# Redesigning a nanobody against a DUF4224 protein

The target is a DUF4224 domain-containing protein from Xanthomonadales: MSIALTREEIADLTRCKLKAGQCAFLRKNGIRHYVDAHGWPVVTRAAVEGDHDQAQAPMRWKSNKAA

The starting nanobody, numbered sequentially along its chain: QVQLQESGGGLVQAGGSLRLSCAASGSDVIIIYMGWYRQAPGKEREFVAGILLKTSTSYADSVKGRFTISRDNAKNTVYLQMNSLKPEDTAVYYCAVRVLFLDPSISPRDRMKNYWGQGTQVTVSS

Backbone model:
């Protein structure tokens, strides 16, 4: 039960295999992340799952219903 | 803009099976999450199953072991295989998709967006 995305998930999200490209993608798209001691990004599941102001449970969405 | 096409609902007898499909279409998007919710008459919409990116699946306790979610990434389509159906599974099932827009004209804060399908009726008779 991981709070953070796996390396594979980050590679899928950013479409980059290397840390520089991954970090550039995350910065460009405004995705909250941290950088570990070796320069690899760390991305929480909360950063990609949606609005977390009042979030208490993963996978519960408050719908953003577009007309 | 993202559009969702749901299919596969219908009427089935208890113990039967159905497979729901939801195809997401849109240009310059990454699909972060695809999943299914359901709403029975007089009840709130509830989570059924979801898949984050390509690998992290999750299920409501009431469907574990009976329902299987999967994703075809070449088609941006999520499937819900529903086996051993019970009358209490009767509901409108909604596809839910969270995307990241890659369009540089959109502010980074606004690039992640959620979409709901129109809903498909599943009715399980005894």

All structures and binding effects described here come from computed predictions, not measurements.

## Design 1

Q: True or false: compared with the starting nanobody, R111W/N114I changes predicted binding very little.

A: False; predicted binding deteriorates. In the binder's CDR3, R111 hydrogen-bonds to target N29 and the K28 backbone, while N114 rests against target W61. The variant cannot be placed reliably, perhaps because tryptophan cannot reproduce arginine's bonds. The starting nanobody remains the incumbent, the design on which further changes are built.

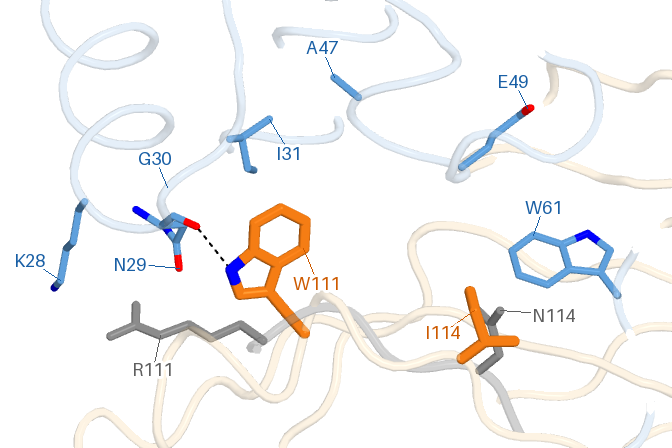
R111W/N114I near target K28, N29 and W61, with old side chains gray, new ones orange and target residues blue. Dashes in these pictures mark polar contacts in a single prediction; the text goes by what most predictions agree on, which may be fewer bonds.

## Design 2

Q: Evaluate S58T/R111L: better binder, worse binder, or equivalent?

A: A worse binder, by prediction, with no dependable placement on the target. Binder S58 in CDR2 has no stable contact to lose, so the likelier cause is R111L, whose hydrocarbon side chain cannot hydrogen-bond to target K28 or N29.

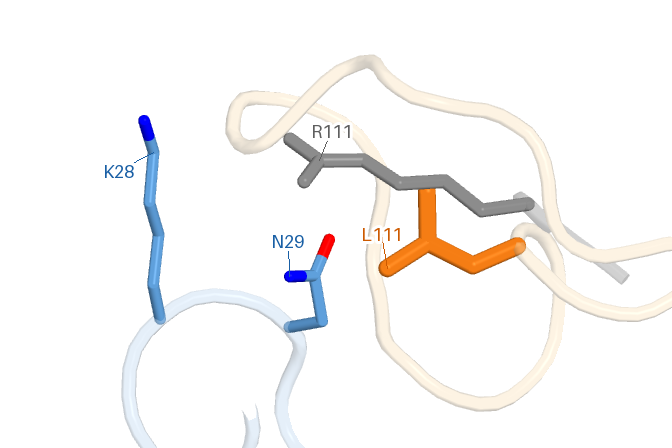
R111L beside target K28 and N29.

## Design 3

Q: Judge the L52K/K54N variant: does predicted binding drop?

A: Yes, it is predicted to drop. In CDR2, binder L52 lies against target R45, V48 and E49, and binder K54 forms a salt bridge with target D12. The changes put a positive charge near R45 and remove the one paired with D12. Either could hurt, but the new complex is too uncertain to tell.

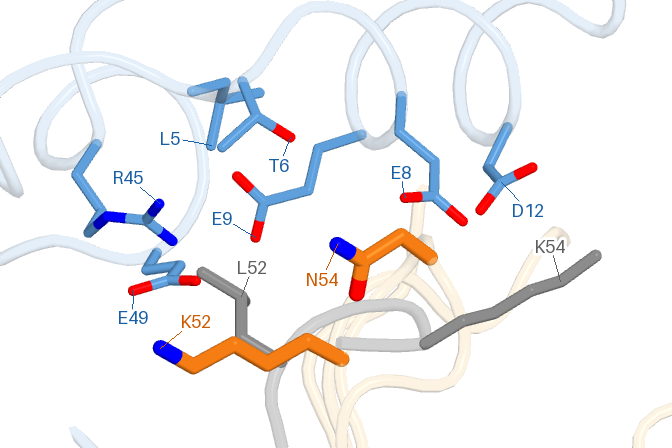
L52K/K54N with target E9, D12, R45 and E49.

## Design 4

Q: Explain how P108G/N114Q changes binding.

A: It erodes predicted binding. Binder P108 contacts target N29 and binder N114 contacts target W61, but no trustworthy arrangement emerges for their replacements. Trading rigid proline for flexible glycine may loosen CDR3, although its effect cannot be separated from that of N114Q.

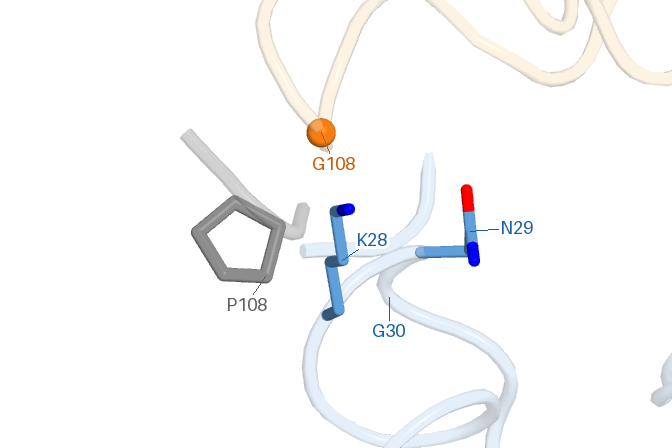
P108G beside target K28, N29 and G30.

## Design 5

Q: Is the I30R/M112Q variant predicted to strengthen or weaken binding?

A: Predicted to strengthen it, and this becomes the incumbent. In CDR1, binder I30 lies against target L13, R15 and F25. R30 keeps the latter two contacts and hydrogen-bonds to the L13 backbone, despite the like charge of R15 nearby. Binder Q112 trades methionine's contacts with target I31 and V48 for a hydrogen bond to the target A47 backbone. The nanobody shifts, and its L100 now reaches target I31. The new backbone bonds may explain the gain, but neither change is tested alone.

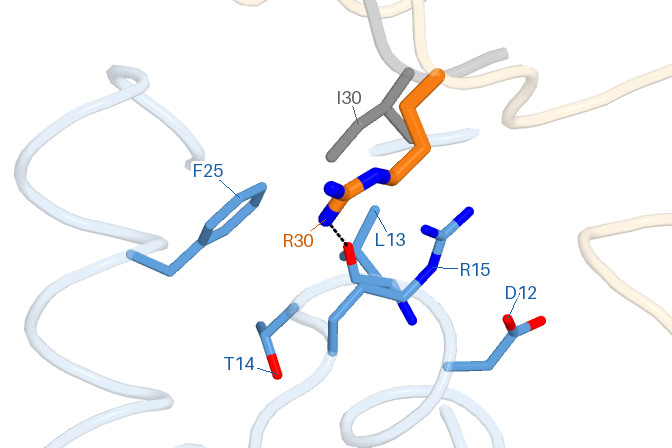
I30R among target L13, R15 and F25.

## Design 6

Q: Does K113Y/N114Q improve complementarity at the interface?

A: No, modelled binding worsens. Binder K113 has no regular partner, whereas Y113 meets target R60 and K62 and bonds to the K62 backbone. Binder Q114 firms up a glancing contact with target W61. The nanobody moves and gains other contacts, but its L102 leaves target F25. That hydrophobic contact may be worth more than the additions near the target's C-terminus.

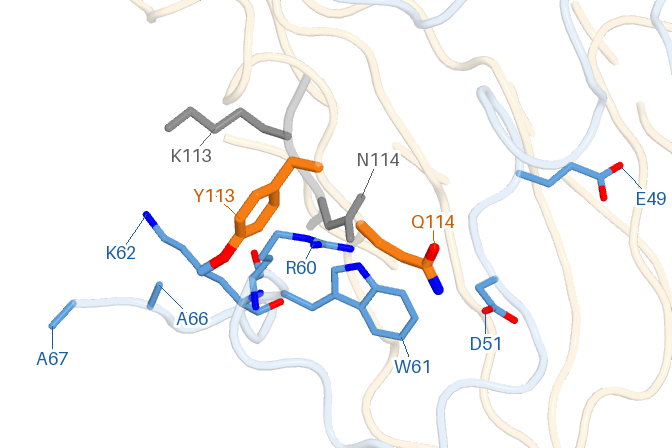
K113Y/N114Q near target R60, W61 and K62.

## Design 7

Q: True or false: compared with the incumbent, L52K/F101Y changes predicted binding very little.

A: False; predicted binding deteriorates sharply, and the complex has no reliable geometry. Binder F101 only grazes target N29, while binder L52 sits against target R45, V48 and E49. This second setback involving L52K suggests that lysine suits that patch poorly, though F101Y may contribute.

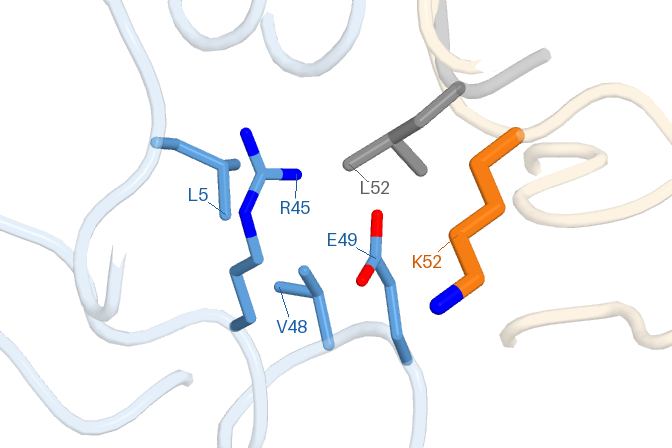
L52K with target L5, R45, V48 and E49.

## Design 8

Q: Evaluate Y33F/K113G: better binder, worse binder, or equivalent?

A: It is expected to bind worse. Neither original residue holds a steady contact in the incumbent. Binder F33 gains target E49 and H52, while G113 stays unengaged. Other contacts appear too, but binder L102 loses target F25, and binder Q112 loses its bond to target A47. Glycine may unsettle CDR3, which carries both residues.

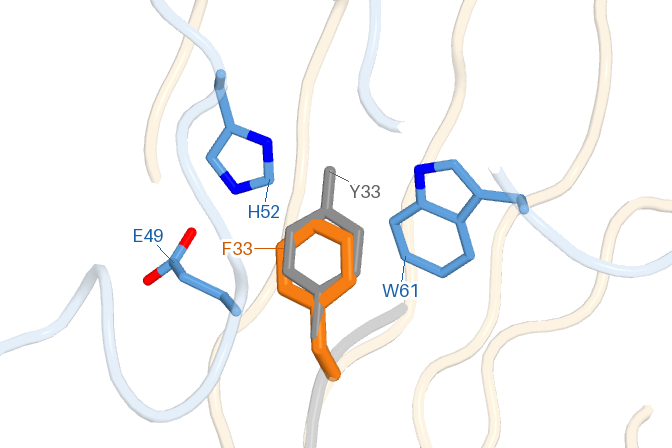
Y33F near target E49, H52 and W61.

## Design 9

Q: Judge the L52M/L100V variant: does predicted binding drop?

A: Yes, it drops in the model. Binder M52 keeps target V48 but loses R45 and E49. The shorter binder V100 keeps target N29 but loses F25 and I31. As the nanobody shifts, its K54 also loses the salt bridge to target D12. Both changes preserve hydrophobicity, so shape and reach probably matter as well.

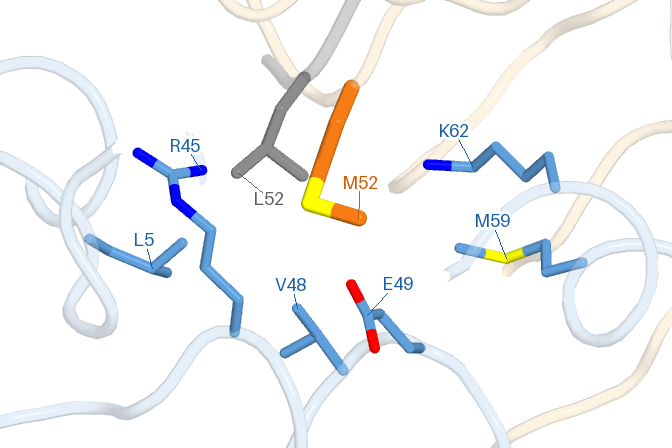
L52M beside target R45, V48 and E49.

## Design 10

Q: Explain how P108T/Q112I changes binding.

A: It leaves predicted binding about as is, and the incumbent stays. Binder T108 settles against target N29 and G30, which proline only brushes, and binder N114 picks up target M59. Binder I112 cannot keep the hydrogen bond to target A47, and the salt bridge from binder K54 to target D12 disappears. Either the gains offset the losses, or those polar bonds count for little.

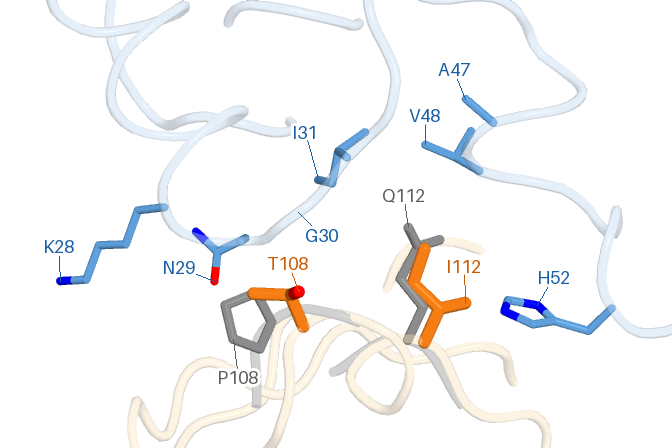
P108T/Q112I with target N29, G30 and A47.

## Design 11

Q: Is the R98K/L100M variant predicted to strengthen or weaken binding?

A: Predicted to weaken it. Binder R98 hydrogen-bonds to the target V48 backbone and lies against E49, while binder L100 covers target F25, N29 and I31. The variant finds no convincing fit. Lysine keeps the charge but lacks arginine's broad hydrogen-bonding group, and methionine lacks leucine's branch, so either could be responsible.

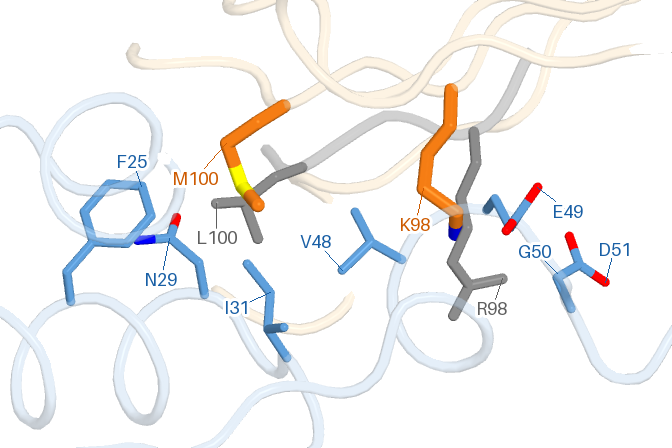
R98K/L100M among target F25, N29, I31, V48 and E49.

## Design 12

Q: Does Y33R/S56T improve complementarity at the interface?

A: Yes, computed binding improves, and both changes carry forward. Unlike the incumbent's Y33, binder R33 engages target E49, lying against it and bonding to its backbone. In the shifted complex, binder T56 keeps serine's hydrogen bond to target E9, drops the one to R45 and touches M1. A long, positive donor plausibly suits the area around acidic E49, though threonine's extra methyl may also help.

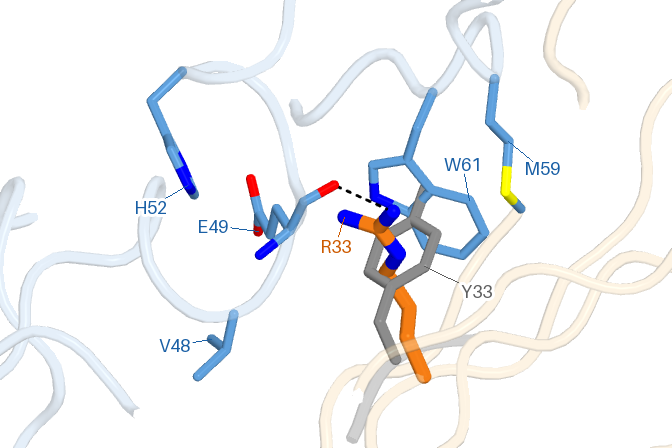
Y33R near target V48, E49 and H52.

## Design 13

Q: True or false: compared with the incumbent, T55K/F101L changes predicted binding very little.

A: False; predicted binding improves, giving a new incumbent. Binder T55 has no lasting contact at this stage, whereas K55 forms a salt bridge with target E8. Binder L101 skims target N29, just as phenylalanine does. The nanobody repositions, and its E44 loses a salt bridge to target R60. Adding positive charge opposite the acidic helix bearing target E8, E9 and D12 is a plausible benefit, but it is not isolated from F101L.

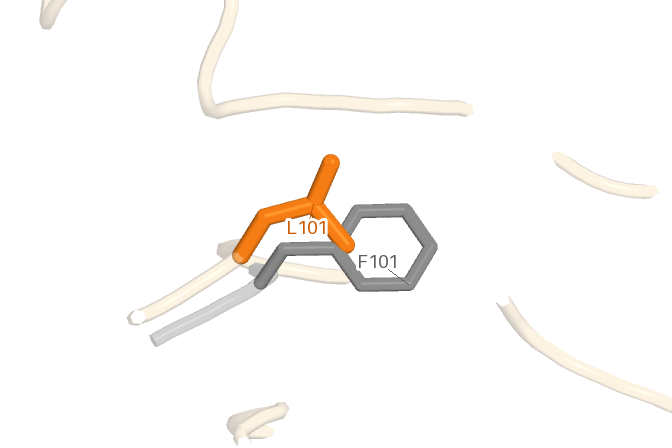
F101L, with no target residue close enough to draw.

## Design 14

Q: Evaluate L101G/R111V: better binder, worse binder, or equivalent?

A: A far worse binder, by prediction, with no credible bound arrangement. Valine cannot supply the hydrogen bonds from binder R111 to target N29 and the K28 backbone. Binder L101 hardly meets the target, but glycine there could add to the damage by slackening the loop between binder L100 and L102.

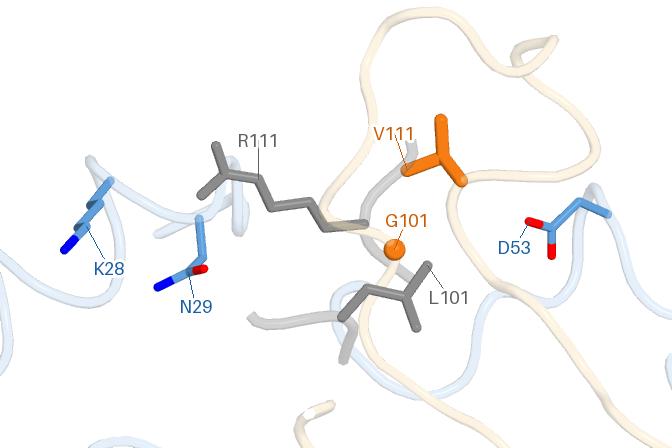
L101G/R111V overlaid on the earlier design's pose, near target K28, N29 and D53.

## Design 15

Q: Judge the I32L/N114T variant: does predicted binding drop?

A: No, it is predicted to hold about steady, and the changes are not kept. Binder L32 meets target V48 as isoleucine does, suggesting that either hydrophobic shape fits. Binder T114 gives up asparagine's contact with target Q54, and a shift takes binder L53 off target D12, at little apparent cost.

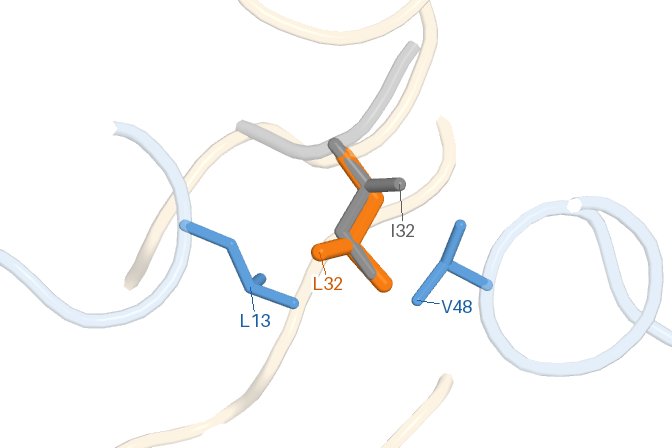
I32L with target L13 and V48.

## Design 16

Q: Explain how R30Y/N114D changes binding.

A: It erodes expected binding. Binder Y30 retains arginine's contacts, adds a bond to the target D12 backbone and removes the like charge beside target R15. The shifted nanobody gains packing elsewhere too. However, binder D114 loses the contact with target Q54 and sits near the negative target D51. That repulsion may outweigh the gains, since the contacts at position 30 do not explain the decline.

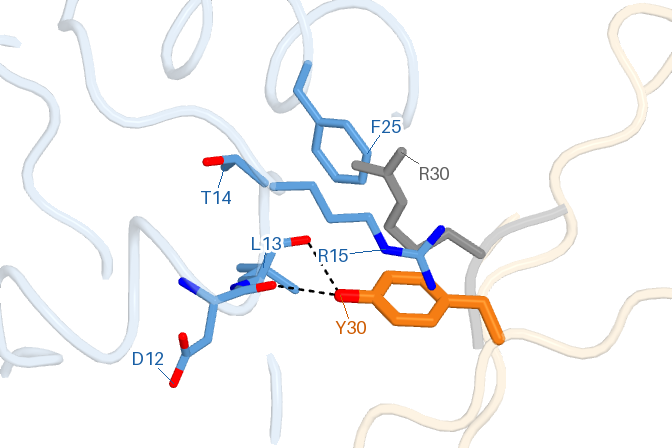
R30Y among target D12, L13, R15 and F25.

## Design 17

Q: Is the P108L/R111Q variant predicted to strengthen or weaken binding?

A: Predicted to weaken it greatly. Binder P108 and R111 both contact target N29, and R111 also bonds to the target K28 backbone. The variant's position is too uncertain to read contacts from. Glutamine can donate hydrogen bonds but is shorter and neutral, so arginine's reach or charge may matter, as may the lost proline.

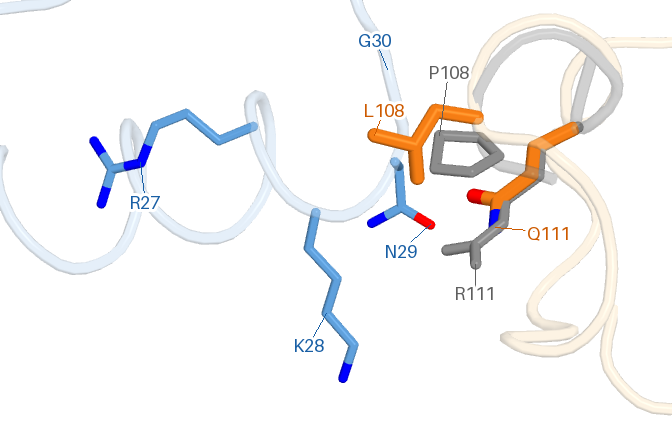
P108L/R111Q overlaid on the earlier design's pose, beside target K28, N29 and G30.

## Design 18

Q: Does R30G/L102H improve complementarity at the interface?

A: No, modelled binding worsens greatly. Binder G30 loses arginine's contacts with target L13, R15 and F25, and the more polar H102 loses leucine's contact with F25. The nanobody shifts, pulling its L53 off target D12 and its L100 off target I31. Removing two partners of F25 together probably undermines this hydrophobic patch.

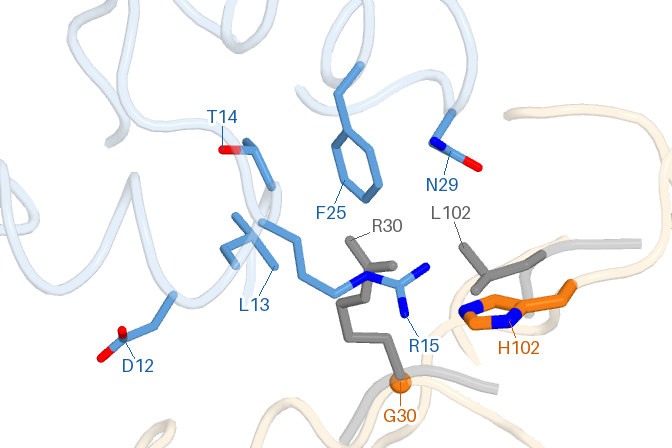
R30G/L102H near target L13, R15 and F25.

## What the target asks of a binder

The best design overall is design 13, which carries I30R/Y33R/T55K/S56T/F101L/M112Q. It is predicted to bind far better than the start, with moderate confidence in the modelled interface.

Its sequence: QVQLQESGGGLVQAGGSLRLSCAASGSDVRIIRMGWYRQAPGKEREFVAGILLKKTTSYADSVKGRFTISRDNAKNTVYLQMNSLKPEDTAVYYCAVRVLLLDPSISPRDRQKNYWGQGTQVTVSS

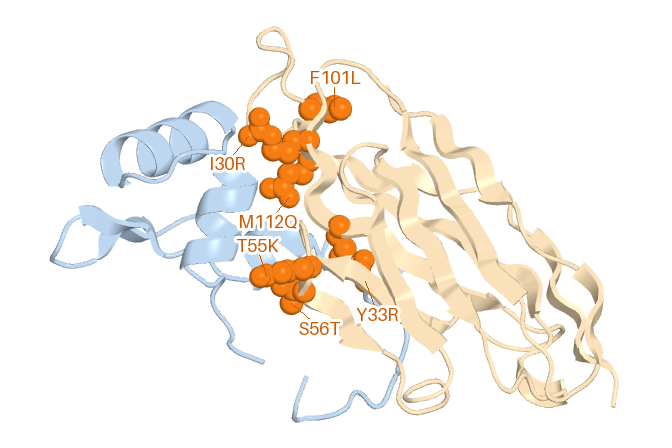
The final complex, with the target pale blue, the binder pale orange and side chains that differ from the start as orange spheres.

Because changes come in pairs, preferences at single positions are inferences. The predictions favor hydrophobic side chains at the center: binder L100 and L102 on target F25, L53 on target L13, and isoleucine or leucine at 32 on target V48.

Around these, they favor long, positive side chains. Binder R30, R98 and R111 bond to the backbones of target L13, V48 and K28, respectively, and R98 also pairs with target D53. Binder R33, K54 and K55 face target E49, D12 and E8, while a small hydroxyl side chain at 56 bonds to target E9. Binder position 112 appears more forgiving.

The predictions argue against replacing binder R111, since all four variants that do so lose a reliable fit. They also disfavor designs that replace binder L52, put glycine in CDR3, place a negative charge at 114 or pull away from target F25, even when new contacts form elsewhere.